# Nanobody replacements against a Nostocales short-chain dehydrogenase

This site on a short-chain dehydrogenase from Nostocales posed a mixed chemical problem. A binder had to cover exposed leucines on a helix, accommodate the charged side chains around them, and satisfy the backbone groups of a neighboring strand. All structures and outcomes here were computed, with each verdict coming from a model's scoring of the predicted interface and none from an experiment.

Target sequence: MNSQKVAIITAASRSIGAGCARELAAQGYKVSLLARSKSILELALELSGIATQGSITNFRDLQQLVETTLANFGRIDAVVNSFGDPPRPDLLSISDEMWIENFEMLFLSVVRIARLVTEPMRH

Starting nanobody: QVQLQESGGGLVQAGGSLRLSCAASGSISSDDAYGWYRQAPGKEREFVAGITSDGGTTYADSVKGRFTISRDNAKNTVYLQMNSLKPEDTAVYYCAVAQYRLRPSGNSILLGYKYWGQGTQVTVSS

Computed backbone of the complex, before any changes:
Amino acid sequence: MNSQKVAIITAASRSIGAGCARELAAQGYKVSLLARSKSILELALELSGIATQGSITNFRDLQQLVETTLANFGRIDAVVNSFGDPPRPDLLSISDEMWIENFEMLFLSVVRIARLVTEPMRH
Amino acid sequence: QVQLQESGGGLVQAGGSLRLSCAASGSISSDDAYGWYRQAPGKEREFVAGITSDGGTTYADSVKGRFTISRDNAKNTVYLQMNSLKPEDTAVYYCAVAQYRLRPSGNSILLGYKYWGQGTQVTVSS
């Protein structure tokens, strides 16, 4: 019996995230992808995985991602938090709104997905 | 329930062309996505081409520029046009459907490939 491991990759349509998804699939993982871009759907077809078009800053999208992963694959073995922001603009010119968005993207998204996957991954 | 039936396989000389068809029936939607896979003897099944409901396509590197995937939603049929065939393209070719759900919020969910066809043999002689 083949017990395929399952990985969630967030922001997977970017070059680094897509590269991680391709490598994990090549190693025999089933992949569940999240990105805002419609190109994530094409990547999921290529890798024989599943995809949720959504944002890591939207809790309901993260919820959907985890629920869909469990419904289709029944397990979660890894989560790759893929994101990155070029260091622009200048630090002193960053608005409060941009700081809140960066916190949601870089920190809160990781915390939220960790809470969603902790129990499934204990198995 | 979804049924997929491939056709159009056969024997062809290297450099030749074939067009595969995959007719889908049952509980299908025009929003579903489709893929073509192939499996040569002694090898694992590998991705060939995929197409989303809005016409987005993706191809394995080994077939880019030679193969074209397309779909006709009125006939619920997906095609694989295979040109410049090589002996290395010899395999059983499978069609698969991945269910696609477009949510009112604009979120799209692509579910995995649940249904597969029986396959059609393509043999490319040198």

Numbering is sequential along each chain and follows no antibody scheme. Each variant was made from, and compared with, the best design so far, called the reference. Replacements were always in the binder.

## G50→I and L110→R

G50→I in CDR2 with L110→R in CDR3 was computed to be strongly unfavorable. Binder L110 had rested against target L41, A44 and L45 and paired its backbone with target A51, while G50 had only grazed target L45. The variant could not be placed on the target with confidence. Burying a charge among nonpolar residues was a plausible cause, although crowding by isoleucine could also have contributed.

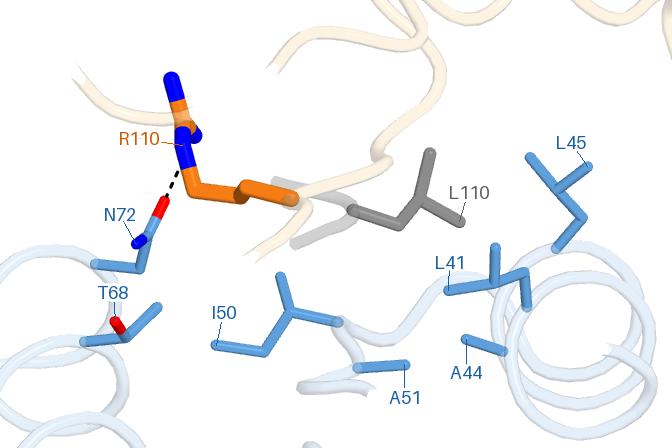
L110→R beside target L41, A44, L45 and A51, with the old side chain gray, the new one orange and target residues blue. These views use one predicted model apiece and draw its polar contacts as dashes; the text follows the consensus of the predictions, so the two can differ.

## S105→N

S105→N in CDR3 was predicted to strengthen binding and entered the reference. Neither side chain touched the target consistently. Elsewhere, binder I109 gained contact with target T52, while binder Y37 lost its hydrogen bond to the target L45 backbone and binder F47 lost contact with that leucine. These shifts did not clearly explain the gain.

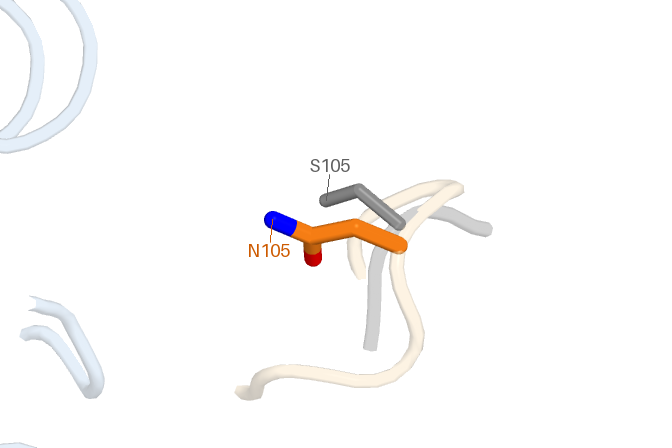
S105→N, with no target residue near enough to be drawn.

## G50→M and L111→T

The variant carrying G50→M and L111→T was inferior by the score and was set aside. Both original residues had made only glancing contact. Methionine now lay against target L45, and T111 met target T68 and hydrogen-bonded through its backbone to target N72. However, binder A33 and T52 lost their contacts with target L45 and L41, respectively, suggesting that the new interactions came at the expense of the fit along the helix.

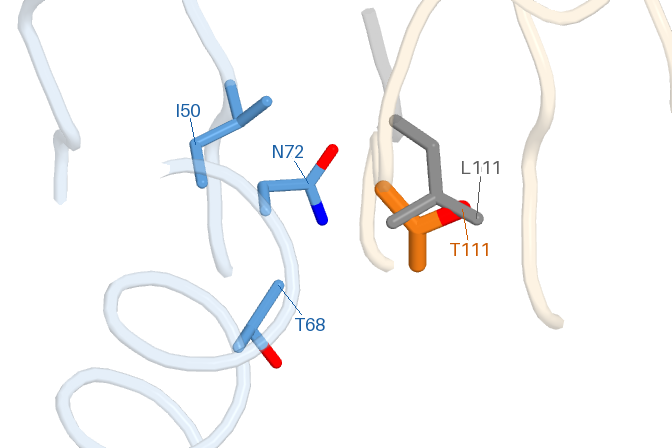
L111→T with target I50, T68 and N72.

## T57→A and S108→Y

Combining T57→A with S108→Y was predicted to weaken binding, so neither was kept. Binder position 57 remained at the fringe of target E42. Tyrosine preserved the serine's backbone hydrogen bonds to target Q53 and reached target L41, but binder T52 lost contact with target E42, as did binder I109 with target T52. The ring may have shifted the loops, though its effect was not isolated.

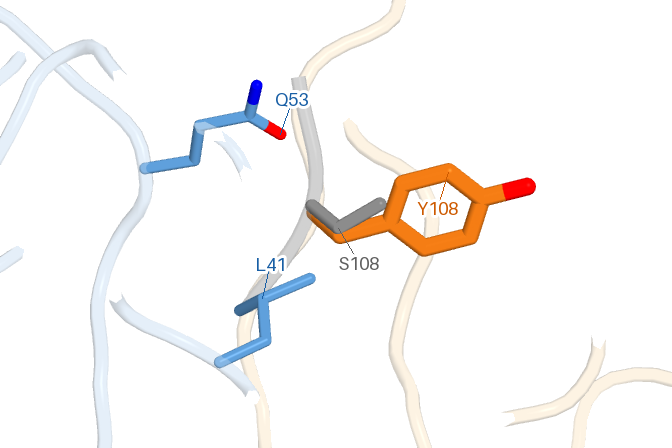
S108→Y with target L41 and Q53.

## Y113→W

Y113→W in CDR3 was computed to be unfavorable, and tyrosine stayed. Both rings lay against target L45 and S48 and hydrogen-bonded to the L45 backbone. The losses came elsewhere, between binder T52 and target L41 and E42, and between binder I109 and target T52. Accommodating the larger ring may have loosened these contacts.

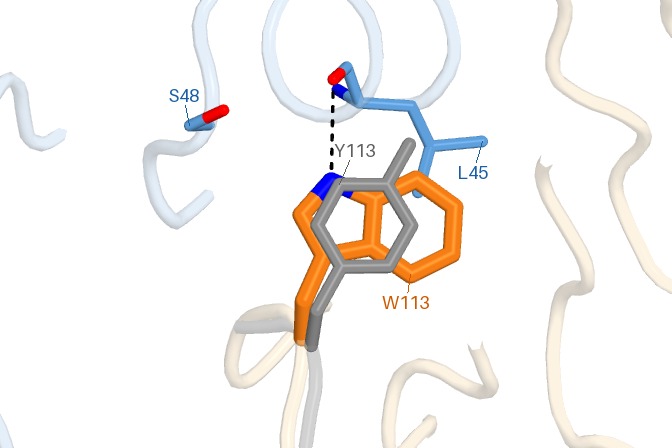
Y113→W with target L45 and S48.

## I109→Y

I109→Y was far inferior by the score and was dropped. Tyrosine retained isoleucine's contacts with target T52 and Q64 and extended to target T68. Meanwhile, binder T52 came away from target L41 and E42. A long aromatic side chain with a polar tip may have suited this spot poorly, but the contacts did not explain the size of the penalty.

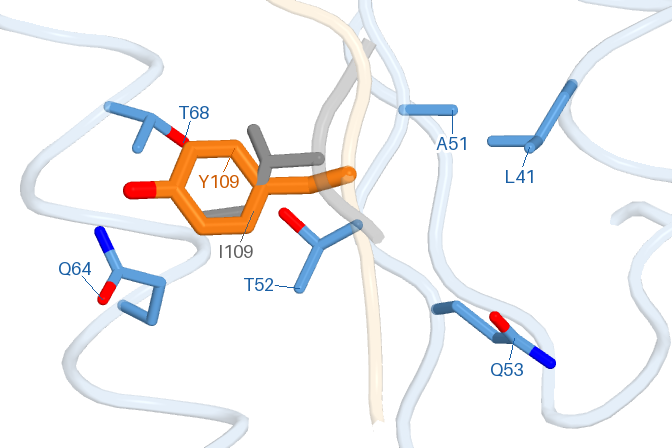
I109→Y among target residues including T52, Q64 and T68.

## T58→V and G112→P

Together, T58→V and G112→P were computed to be favorable, and both joined the reference. Valine gave up threonine's hydrogen bond to target E46 but lay against both E42 and E46. Where glycine had merely skimmed the surface, proline settled against target I50, N72 and F73. Proline adds nonpolar surface and restricts the backbone, so it may have filled a gap while steadying CDR3. Neither replacement could be credited separately.

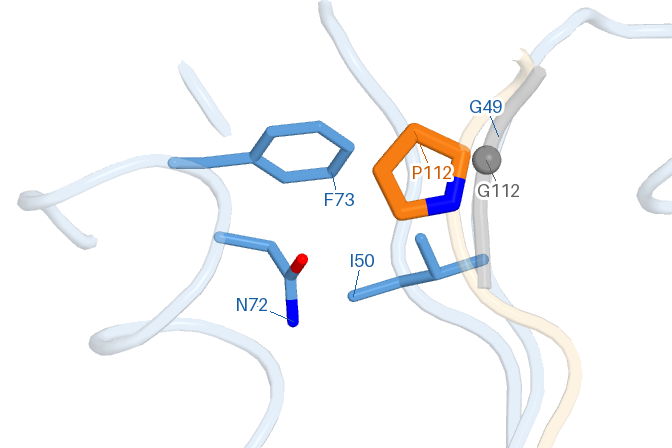
G112→P with target G49, I50, N72 and F73.

## G50→S

On its own, G50→S was predicted to weaken binding, and glycine was retained. Serine made fuller contact with target L45, but binder T52 lost its hold on target L41 and E42. Since the isoleucine and methionine variants had also fared poorly, even a small side chain here may have propped CDR2 away from the helix.

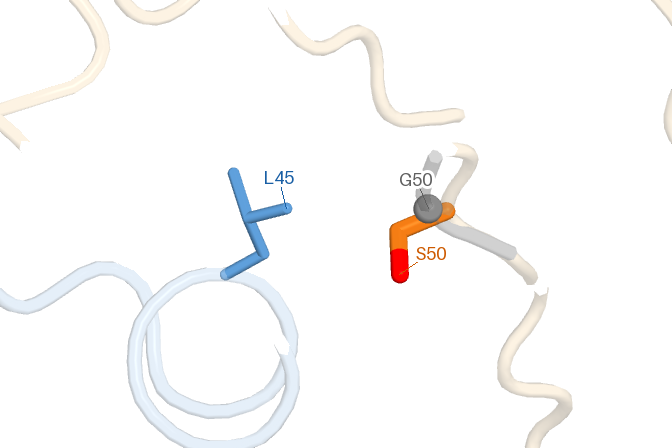
G50→S beside target L45.

## G56→D and S108→N

G56→D with S108→N was computed to be about neutral, leaving the reference unchanged. Glycine had scarcely reached target E42. Aspartate formed a salt bridge with target K38 but also pressed against the negatively charged E42, so attraction and repulsion may have offset each other. Asparagine kept serine's contacts and added a hydrogen bond to target Q53, while binder T52 lost contact with target L41 and E42.

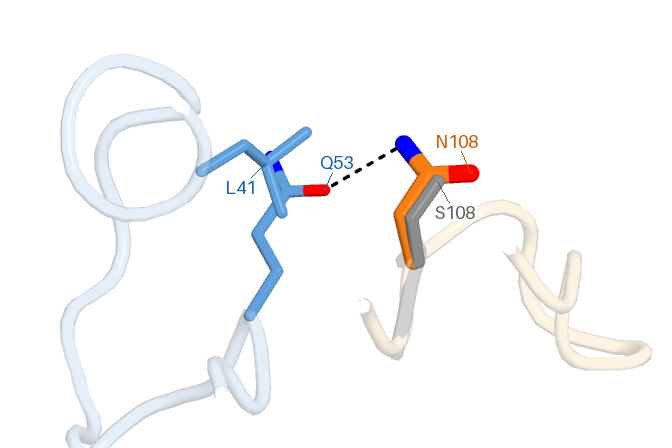
S108→N with target L41 and Q53.

## A33→V

A33→V in CDR1 was predicted to weaken binding greatly and was discarded. Both side chains touched target L45, but with valine, binder Y113 lost its hydrogen bond to that residue's backbone and binder T52 left target L41 and E42. The space probably had room for a methyl group but not for a branched side chain.

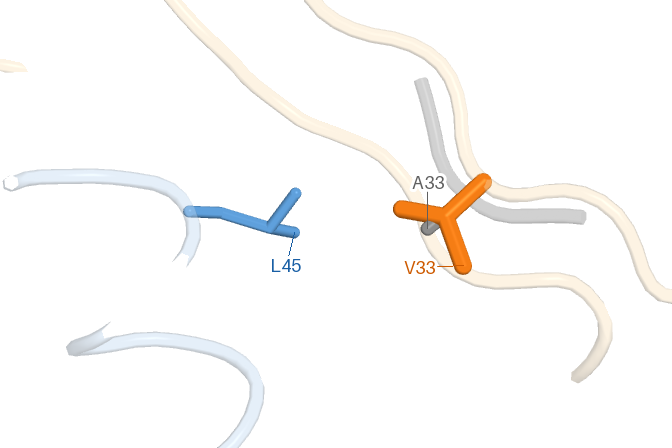
A33→V beside target L45.

## L110→Y and L111→F

The pair L110→Y and L111→F proved far inferior by the score and was not carried forward. Tyrosine kept the backbone pairing with target A51 but lost leucine's contacts with target L41, A44 and L45. Phenylalanine, peripheral like the leucine before it, only brushed target G49. Binder Y100 also lost target L41, and binder N107 lost its bond to the target Q53 backbone. The rings apparently could not reproduce the close nonpolar fit.

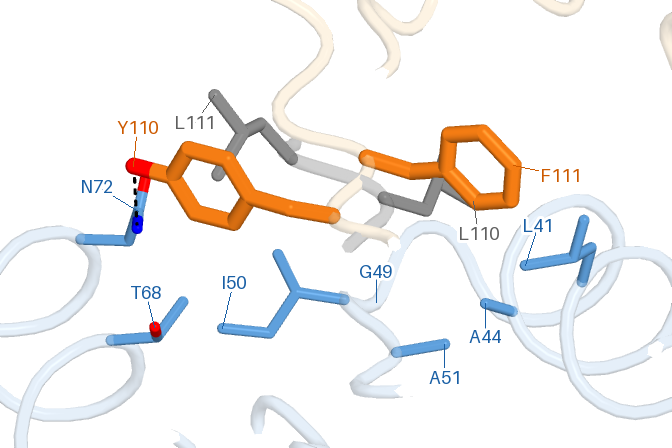
L110→Y and L111→F among target residues including L41, A44, G49 and A51.

## N107→Y and L110→I

N107→Y with L110→I left predicted binding about the same, and the reference stood. Tyrosine traded a hydrogen bond to the target Q53 backbone for contact spanning target Q53 and G54. Isoleucine lost target A44 but kept L41, L45 and the backbone pairing with A51. Preserving leucine's size and aliphatic character may explain why this variant was tolerated when those carrying arginine or tyrosine at 110 were not.

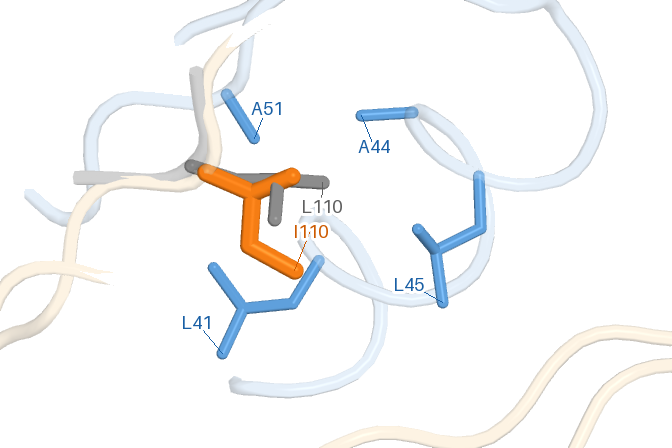
L110→I with target L41, A44, L45 and A51.

## Y100→I and S108→L

The variant with Y100→I and S108→L was superior by the score and became the reference. Isoleucine maintained tyrosine's contact with target L41. Leucine kept serine's contact with L41 and its backbone bonds to target Q53, and also reached target K38, although binder D54 lost its salt bridge to that lysine. Aliphatic side chains plausibly suited L41 and the lysine's hydrocarbon stem, but their separate contributions were unresolved.

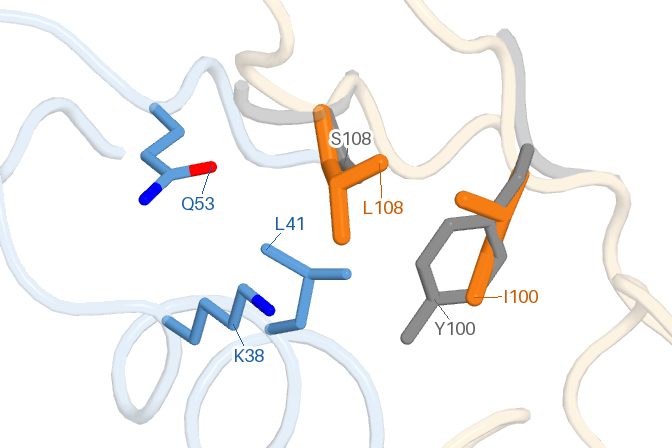
S108→L and Y100→I with target K38, L41 and Q53.

## I100→M

I100→M was roughly level by the score, so isoleucine remained. Methionine likewise covered target L41, suggesting some latitude in nonpolar shape here. Target K38 regained its salt bridge with binder D54 and lost contact with binder L108.

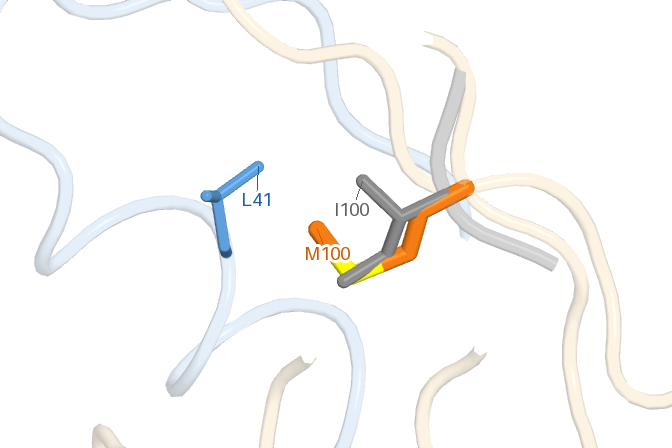
I100→M beside target L41.

## R103→G

R103→G was predicted to make little difference to binding and was not adopted. Glycine gave up arginine's salt bridge with target D61 and its contact with target Q64. Binder N105 then hydrogen-bonded to D61 and binder T52 regained target E42, which may have compensated.

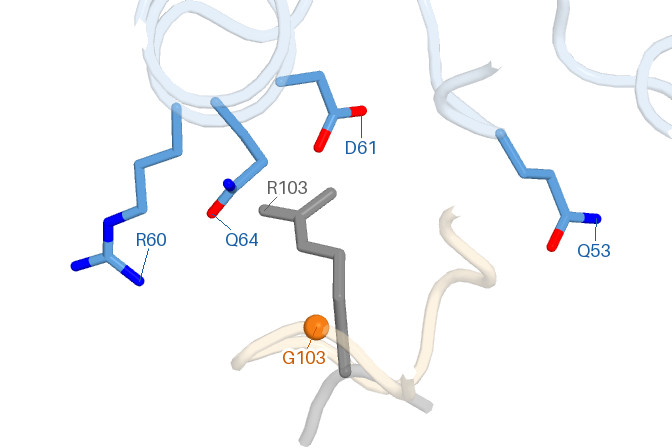
R103→G with target Q53, R60, D61 and Q64.

## I51→Y and V58→R

I51→Y with V58→R was computed to be essentially neutral, and neither was kept. Binder position 51 stayed marginal to target L45. Arginine retained valine's contacts with target E42 and E46, formed salt bridges to both and reached target L43. It also approached target R22, while binder D54 neared target E42, so repulsion between like charges may have cancelled the benefit.

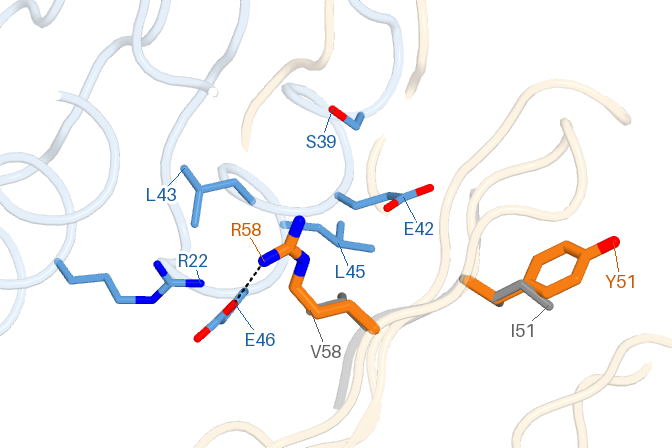
V58→R and I51→Y among target residues including R22, E42, L43, L45 and E46.

## The resulting design

The best design carried T58→V, Y100→I, S105→N, S108→L and G112→P. It was far superior to the starting nanobody by the score, and its interface was predicted with confidence.

Final sequence: QVQLQESGGGLVQAGGSLRLSCAASGSISSDDAYGWYRQAPGKEREFVAGITSDGGTVYADSVKGRFTISRDNAKNTVYLQMNSLKPEDTAVYYCAVAQIRLRPNGNLILLPYKYWGQGTQVTVSS

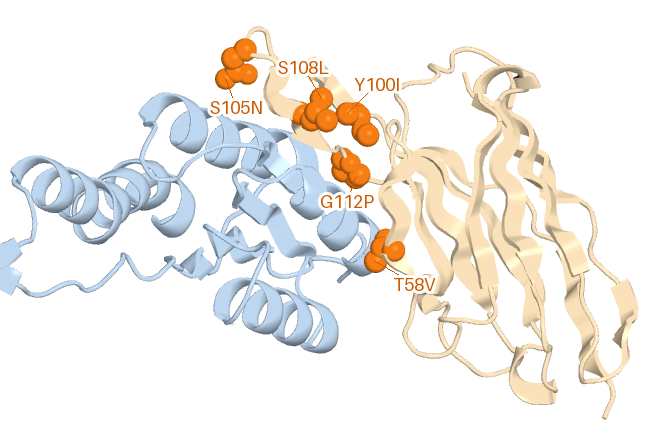
The whole final complex, with the target pale blue, the binder pale orange and the replaced side chains as orange spheres.

## What the predictions favored

The predictions favored close aliphatic cover of target L41, A44 and L45, with leucine or isoleucine at binder 110, isoleucine or methionine at 100, and leucine at 108. The backbones of binder 108 and 110 paired with target Q53 and A51, with isoleucine preferred over tyrosine between them. Around target L45, the preferred binder residues were small A33 and G50, along with the hydrogen-bonding Y113. Binder V58 and P112 were favored as a pair, and N105 helped for reasons that remained unclear.

The predictions argued against enlarging binder 33, 50, 109 or 113 and, on the evidence of paired replacements, against charge or aromatic bulk at 110. Variants that added salt bridges near like charges brought no net gain, so nonpolar fit and intact backbone pairing were the better guides.